The target is a nuclear transport factor 2 family protein.

Target sequence: MRLASSLMGFALATLVAFPSFAVEKAEIENELTAYNDRYNEIIRDYDLDAFVALYNDTPLWIAPDTPPVAGLDVPRGTFGFIIQNEGFLTHSFDELFVSDDGTQAVMIGRYDLDVEKAGAQAEGTYLFVLQRNGEGWDIVVDMFNQHKAE

Starting binder sequence: DDEDENEVFLRLFNKFMFLVAKVLELLDEDEDFDDKEEKFEEDLSGLEDLDDDEVEFLRELFPAVFGPGSKKVKPEDAFQKFYDLWKKRNQ

Folding the sequences together gives this model.
Amino acid sequence: MRLASSLMGFALATLVAFPSFAVEKAEIENELTAYNDRYNEIIRDYDLDAFVALYNDTPLWIAPDTPPVAGLDVPRGTFGFIIQNEGFLTHSFDELFVSDDGTQAVMIGRYDLDVEKAGAQAEGTYLFVLQRNGEGWDIVVDMFNQHKAE
Amino acid sequence: DDEDENEVFLRLFNKFMFLVAKVLELLDEDEDFDDKEEKFEEDLSGLEDLDDDEVEFLRELFPAVFGPGSKKVKPEDAFQKFYDLWKKRNQ
Repeated sequence: MRLASSLMGFALATLVAFPSFAVEKAEIENELTAYNDRYNEIIRDYDLDAFVALYNDTPLWIAPDTPPVAGLDVPRGTFGFIIQNEGFLTHSFDELFVSDDGTQAVMIGRYDLDVEKAGAQAEGTYLFVLQRNGEGWDIVVDMFNQHKAE
Repeated sequence: DDEDENEVFLRLFNKFMFLVAKVLELLDEDEDFDDKEEKFEEDLSGLEDLDDDEVEFLRELFPAVFGPGSKKVKPEDAFQKFYDLWKKRNQ
């Protein structure tokens, strides 16, 4: 009885160039989510050396209404003060922008600072510019504002 | 205008962090008190949004942080001295 070979339909795959760019960005976003978790862990552990190591060698620190400051003295001093006064700091990000080549990112989010012993509480928006460094990331710009209290 | 005490603290703290960091950029082993004071005064004079009492408060911090006989200054210790003086003035 019949053994008719059917014509093999070319299922010509519609060229959907899902860019490896889109998959690569999602993987970088996962990396930076884990980076944020690490950031908050370092803060909770009061690990000053690990905190400073989150930055490159000459980061820019941009506080409200002051000129930018280069170097590690302000990050070290700021977190050292928080540690000395048993303060709490957390970051959570809302926006993440990744460069096309995956070597830079901008992380924008909210910080909450409570140094009750010093009578200092602040919350605001932070912005990190991040630069890939090997398999990790460094903060190269740390900028923030302070939201007014109600 | 209608800053509360916490907002004034944070504004002055941020300006003091800048002033300390700029002094610490000076070469460390050959810098003396007068060179550091000149840098501090120059940078302080360039800051905006300070009234005369706030300028005097920040000026008072310089010898408390960088005074003669002070050990090598750690930034976190400088910031602690800011808080200590702030408390005394705002008790």

All structures and outcomes here are computed predictions, and none has been confirmed by experiment.

## Step 1: L24V

L24V gives a large predicted loss. Leu24, in the binder's first helix, packs against Asp73 in a target helix, whereas the shorter valine only grazes it. Elsewhere, binder Glu76 loses its contact with target Gly77. Valine is still hydrophobic, so the likely problem is its shorter reach, perhaps compounded by a β-branched side chain that suits a helix less well. The starting design remains the running best.

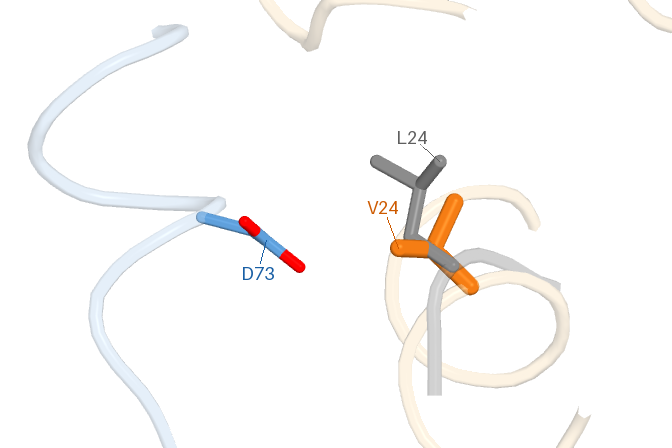
L24V beside target Asp73, with the old side chain in gray, the new one in orange and target residues in blue. These views use one predicted model apiece and draw its polar contacts as dashes; the description keeps to bonds found in a majority of the models.

## Step 2: K15E

K15E is predicted to weaken binding. Lys15, also in helix 1, donates a hydrogen bond to the backbone of target Asp65 and rests against Thr66. Glutamate keeps the contact with Thr66 but cannot donate that bond. It also brings negative charge toward a target loop whose Asp65 already lies close to binder Asp49, which may add to the cost. Lys15 stays.

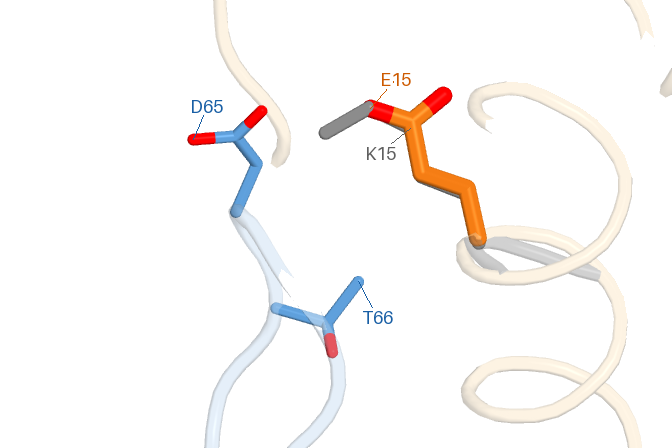
K15E with target Asp65 and Thr66.

## Step 3: A21G

With A21G, the modelled interface improves. Alanine and glycine at this helix 1 position both make only marginal contact with target Val69 and Val74, and the differences appear among their neighbours. Binder Met17 now reaches target Trp61, Lys22 packs against Val69, and Glu25 forms a hydrogen bond to the backbone of Ala70. The bond from Lys15 to the Asp65 backbone disappears, so it is evidently dispensable in this setting.

Glycine usually destabilizes a helix, but removing the methyl group here may let the helix settle more snugly against the target. A21G is carried forward in the running best.

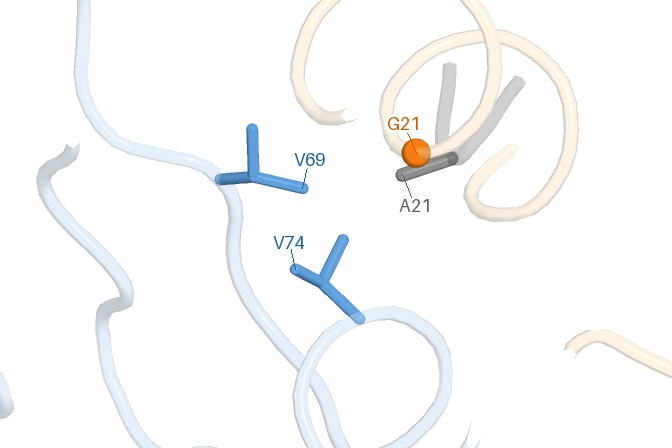
A21G with target Val69 and Val74.

## Step 4: E7D

E7D leaves predicted affinity essentially unchanged. In the running best, Glu7 near the start of helix 1 only brushes target Lys148 and Ala149, and the shorter aspartate makes no lasting contact. Binder Asn6 also stops packing against target Gln121. These contacts at the edge of the interface appear to contribute little, and the substitution is not kept.

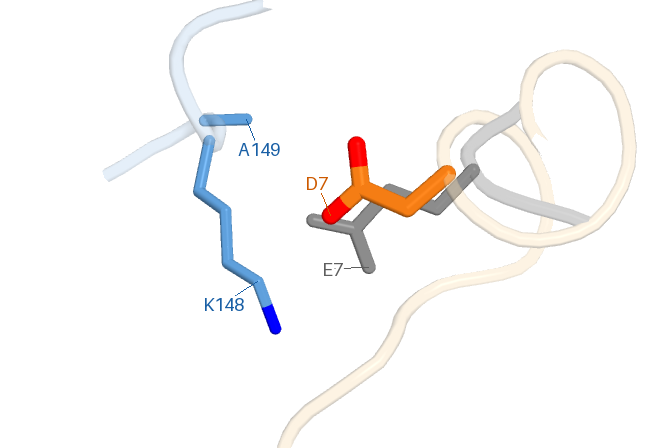
E7D with target Lys148 and Ala149.

## Step 5: P75E

The modelled interface deteriorates with P75E. Pro75, in the binder's fourth helix, sits against target Asp73. Glutamate maintains that contact but places a negative charge beside the aspartate. Binder Glu76 gains a contact with target Gln84, while Met17 loses Trp61. Charge repulsion may contribute, though this substitution cannot separate it from the loss of proline's compact, rigid ring. The running best keeps Pro75.

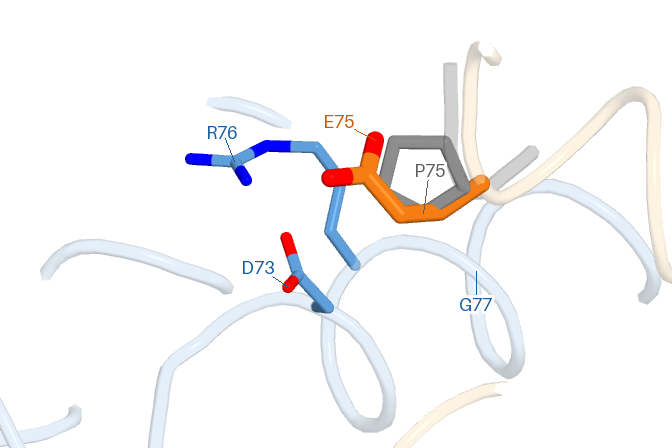
P75E with target Asp73, Arg76 and Gly77.

## Step 6: N6Y

N6Y is expected to reduce affinity. Asn6, in helix 1, lies against Gln121 in a target strand and hydrogen bonds to its backbone. Tyrosine spreads along that strand from Gly119 to Ala122, with hydrogen bonds to the backbone of Gln121 and Ala122. These broader contacts do not explain the loss, and they show that touching more of the target need not make a better design. Asn6 is retained.

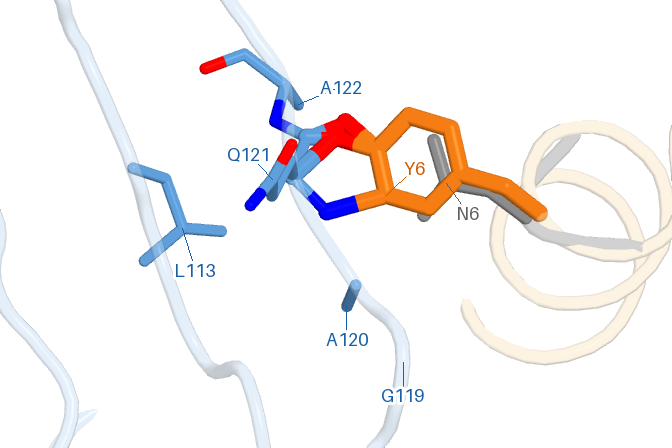
N6Y with target Leu113, Gly119, Ala120, Gln121 and Ala122.

## Step 7: F18Y

F18Y makes no appreciable difference to the modelled interface. Phe18, midway along helix 1, lies on the target loop residues Thr66, Pro67 and Val69, and tyrosine covers the same patch. The shared aromatic ring probably does the work, since the added hydroxyl finds no hydrogen-bonding partner on the target. The running best is unchanged.

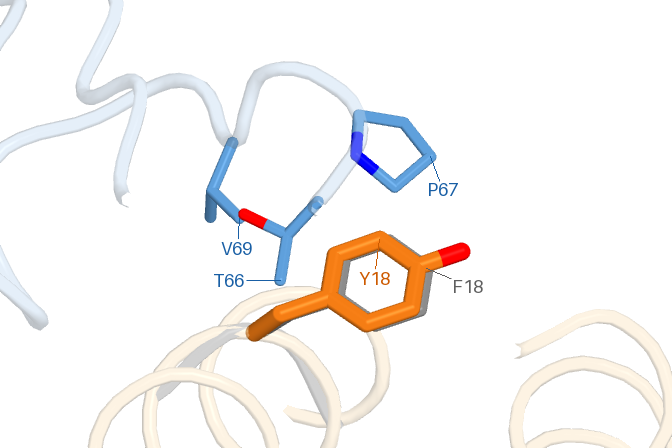
F18Y with target Thr66, Pro67 and Val69.

## Step 8: P75K

P75K results in a predicted loss. Like proline, lysine packs against target Asp73, and it adds a salt bridge to that residue. However, binder Asn6 no longer packs against target Gln121, Met17 loses Trp61, and Glu76 loses Gly80.

Both charges have now fared worse than proline, so repulsion alone cannot account for the preference at this position. A more consistent inference is that proline's shape and rigidity help seat the binder, with effects reaching as far as Met17 in helix 1. Pro75 stays in place.

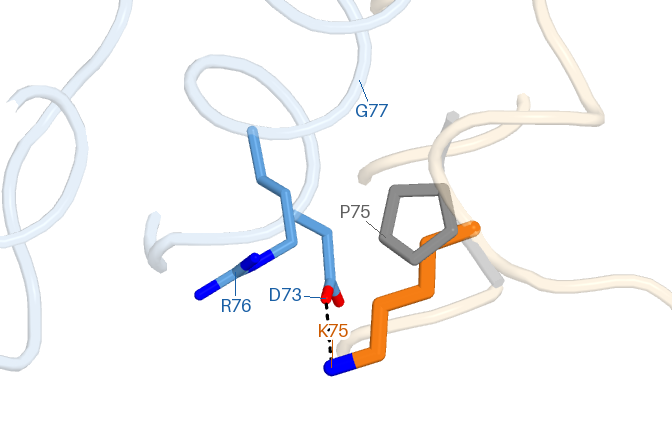
P75K with target Asp73, Arg76 and Gly77.

## Step 9: Y83L

Y83L is predicted to strengthen binding. Tyr83, in helix 4, packs against target Phe81 and Ala118 and hydrogen bonds to the backbone of Lys117. Leucine preserves the hydrophobic contacts and gives up the bond, but binder Lys87, one helical turn along, now bonds to the Lys117 backbone instead. Binder Glu76 also picks up a contact with target Gln84.

The smaller side chain may fit this nonpolar patch better while leaving room for the lysine to supply the polar interaction. Y83L joins A21G in the running best.

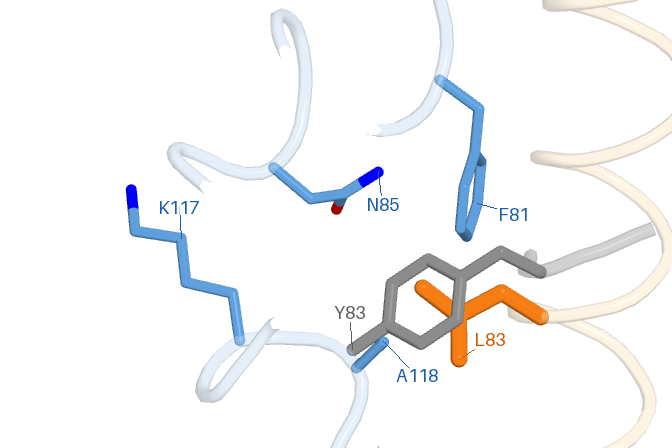
Y83L with target Phe81, Asn85, Lys117 and Ala118.

## Step 10: L83I

L83I causes the modelled interface to deteriorate. Isoleucine touches target Phe81 and Ala118 just as leucine does. Farther away, binder Met17 loses target Trp61, and binder Asp49 moves away from the like-charged Asp65, a shift that should if anything help.

The local contacts do not explain the outcome. Because the two side chains are isomers, shape is the likely cause: branching next to the backbone may suit this helix or its packing less well. Leu83 is retained.

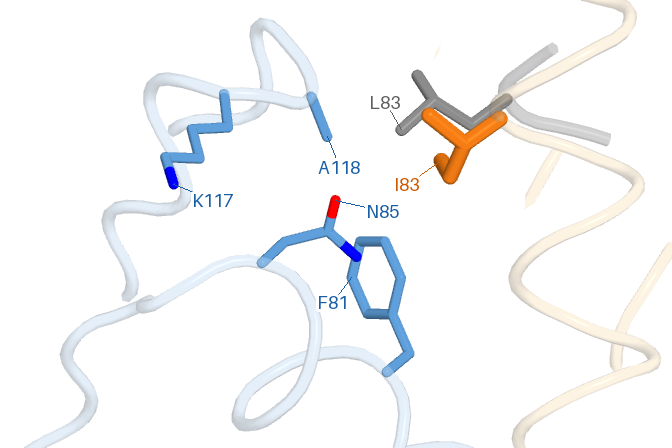
L83I with target Phe81, Asn85, Lys117 and Ala118.

## Step 11: D51T

Predicted affinity holds level with D51T. Asp51 lies in a binder loop, and neither it nor threonine makes persistent contact with the target. Removing a negative charge this far from the interface seems to matter little, and the substitution is not carried forward.

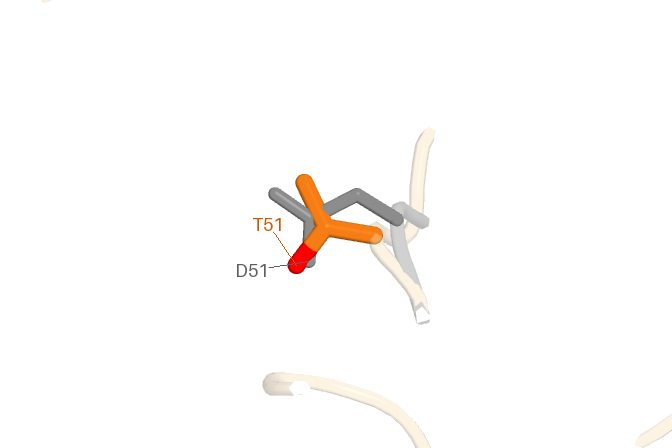
D51T, with no target residue near enough to be drawn.

## Step 12: F18Y

F18Y, now made with Leu83 present, again brings neither a predicted gain nor a loss. Both rings rest on target Thr66, Pro67 and Val69, as before. The repeat supports the view that this loop accepts either aromatic side chain, and the running best keeps Phe18.

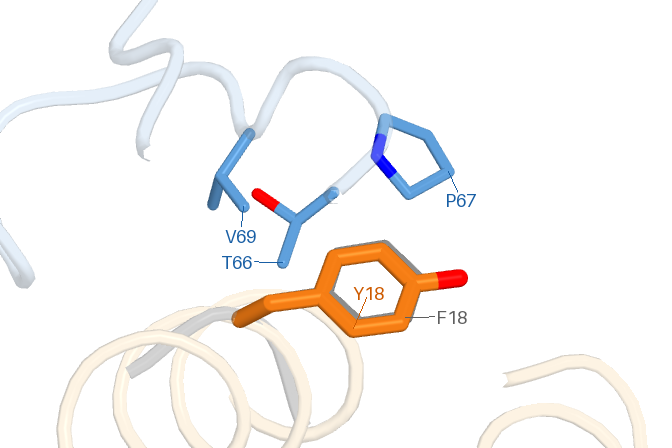
F18Y with target Thr66, Pro67 and Val69.

## Step 13: K72R

For K72R, the predicted effect on binding is negligible. Lys72 sits in a binder loop ahead of helix 4 and has no stable contact with the target. Arginine keeps the positive charge and likewise finds no partner there, so the running best stays as it is.

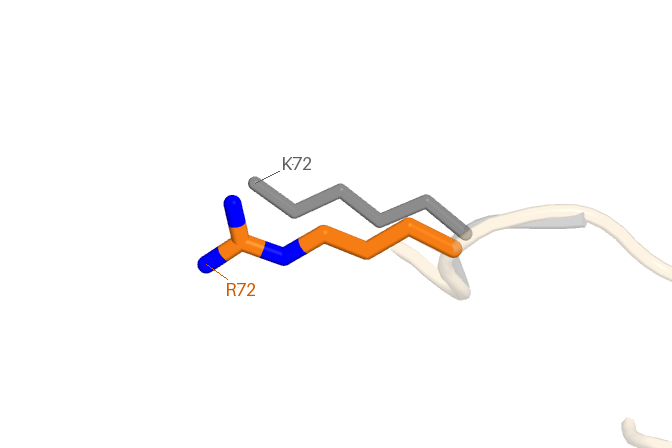
K72R, with no target residue within drawing range.

## Step 14: K36L

The modelled interface fares about the same with K36L. Neither side chain at this position in the binder's second helix engages the target, although contacts shift along helix 4. Binder Pro75 trades target Gly77 for Arg76, Phe79 gains Val74, and Glu76 loses Gly77 and Gln84. These shifts may offset one another or simply reflect variation between modelled structures. Lys36 is kept.

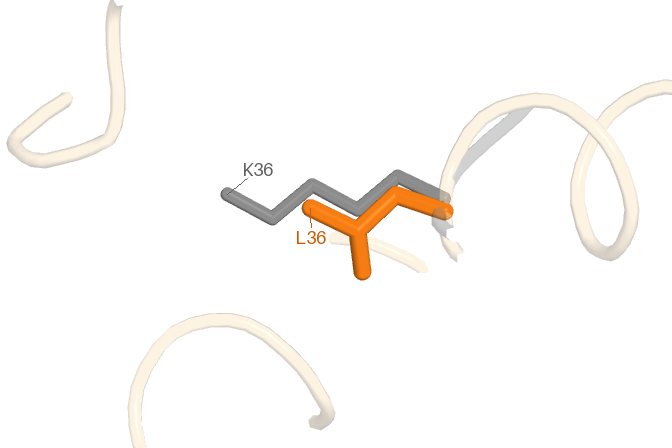
K36L, with no target residue close enough to appear.

## Step 15: M17E

M17E is expected to leave affinity about where it was. Met17, in helix 1, packs against target Trp61, Val74 and Thr78. Glutamate still lies against Trp61 and Val74, and its carboxylate forms hydrogen bonds with Trp61 and Thr78. Nearby, binder Asn14 loses its contact with target Pro64.

Placing a charge among hydrophobic residues is usually costly, but tryptophan and threonine both offer hydrogen-bond donors, which plausibly compensate. With no advantage over methionine, the substitution is not adopted.

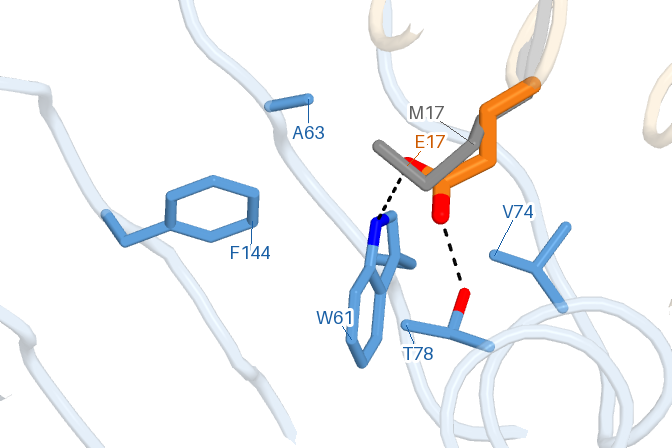
M17E with target Trp61, Ala63, Val74, Thr78 and Phe144.

## The resulting design

The best design overall is A21G/Y83L. It shows a large predicted gain over the starting binder, and its interface is modelled with confidence.

Final binder sequence: DDEDENEVFLRLFNKFMFLVGKVLELLDEDEDFDDKEEKFEEDLSGLEDLDDDEVEFLRELFPAVFGPGSKKVKPEDAFQKFLDLWKKRNQ

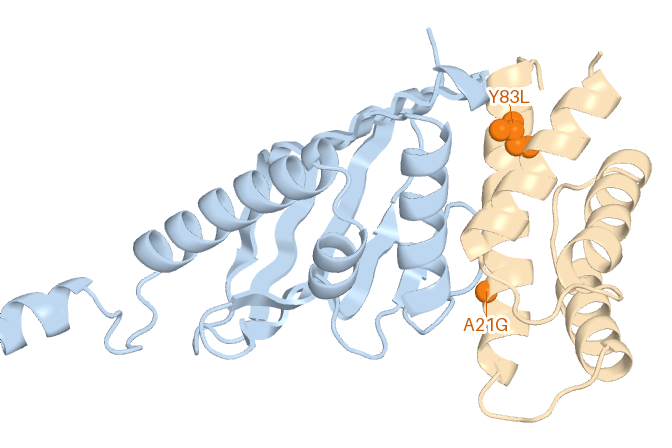
The whole final complex, with the target in pale blue, the binder in pale orange and the side chains that differ from the start as orange spheres.

## What this target wants

The predictions favor an interface carried by binder helices 1 and 4. In helix 1, they favor glycine over alanine at position 21 and leucine's reach at position 24, against target Asp73. Position 18 accepts phenylalanine or tyrosine over target Pro67 and Val69, and position 17 accepts methionine or a hydrogen-bonding glutamate beside Trp61. Asparagine is preferred to tyrosine at position 6, and lysine to glutamate at position 15.

In helix 4, the predictions favor proline at position 75, against target Asp73, and leucine at position 83, against Phe81 and Ala118, with binder Lys87 bonding to the target's Lys117 backbone. Binder Phe13 and Phe79 also pack on target Phe81, Phe9 and Leu10 cover the strand around Ala120 and Ala122, and Asn14 and Gln80 hydrogen bond to Gln146 and Asn85, respectively. None of these supporting residues is varied here, so their importance is inferred from contacts alone.

The predictions argue against β-branched replacements for the leucines at positions 24 and 83, either charge at position 75, and an acid at position 15 near target Asp65. The substitutions tried at peripheral or noncontacting positions 7, 36, 51 and 72 offer no predicted benefit. Overall, the modelled interface appears to reward side chains that let both helices sit well on the target more than it rewards an extra salt bridge or broader contact.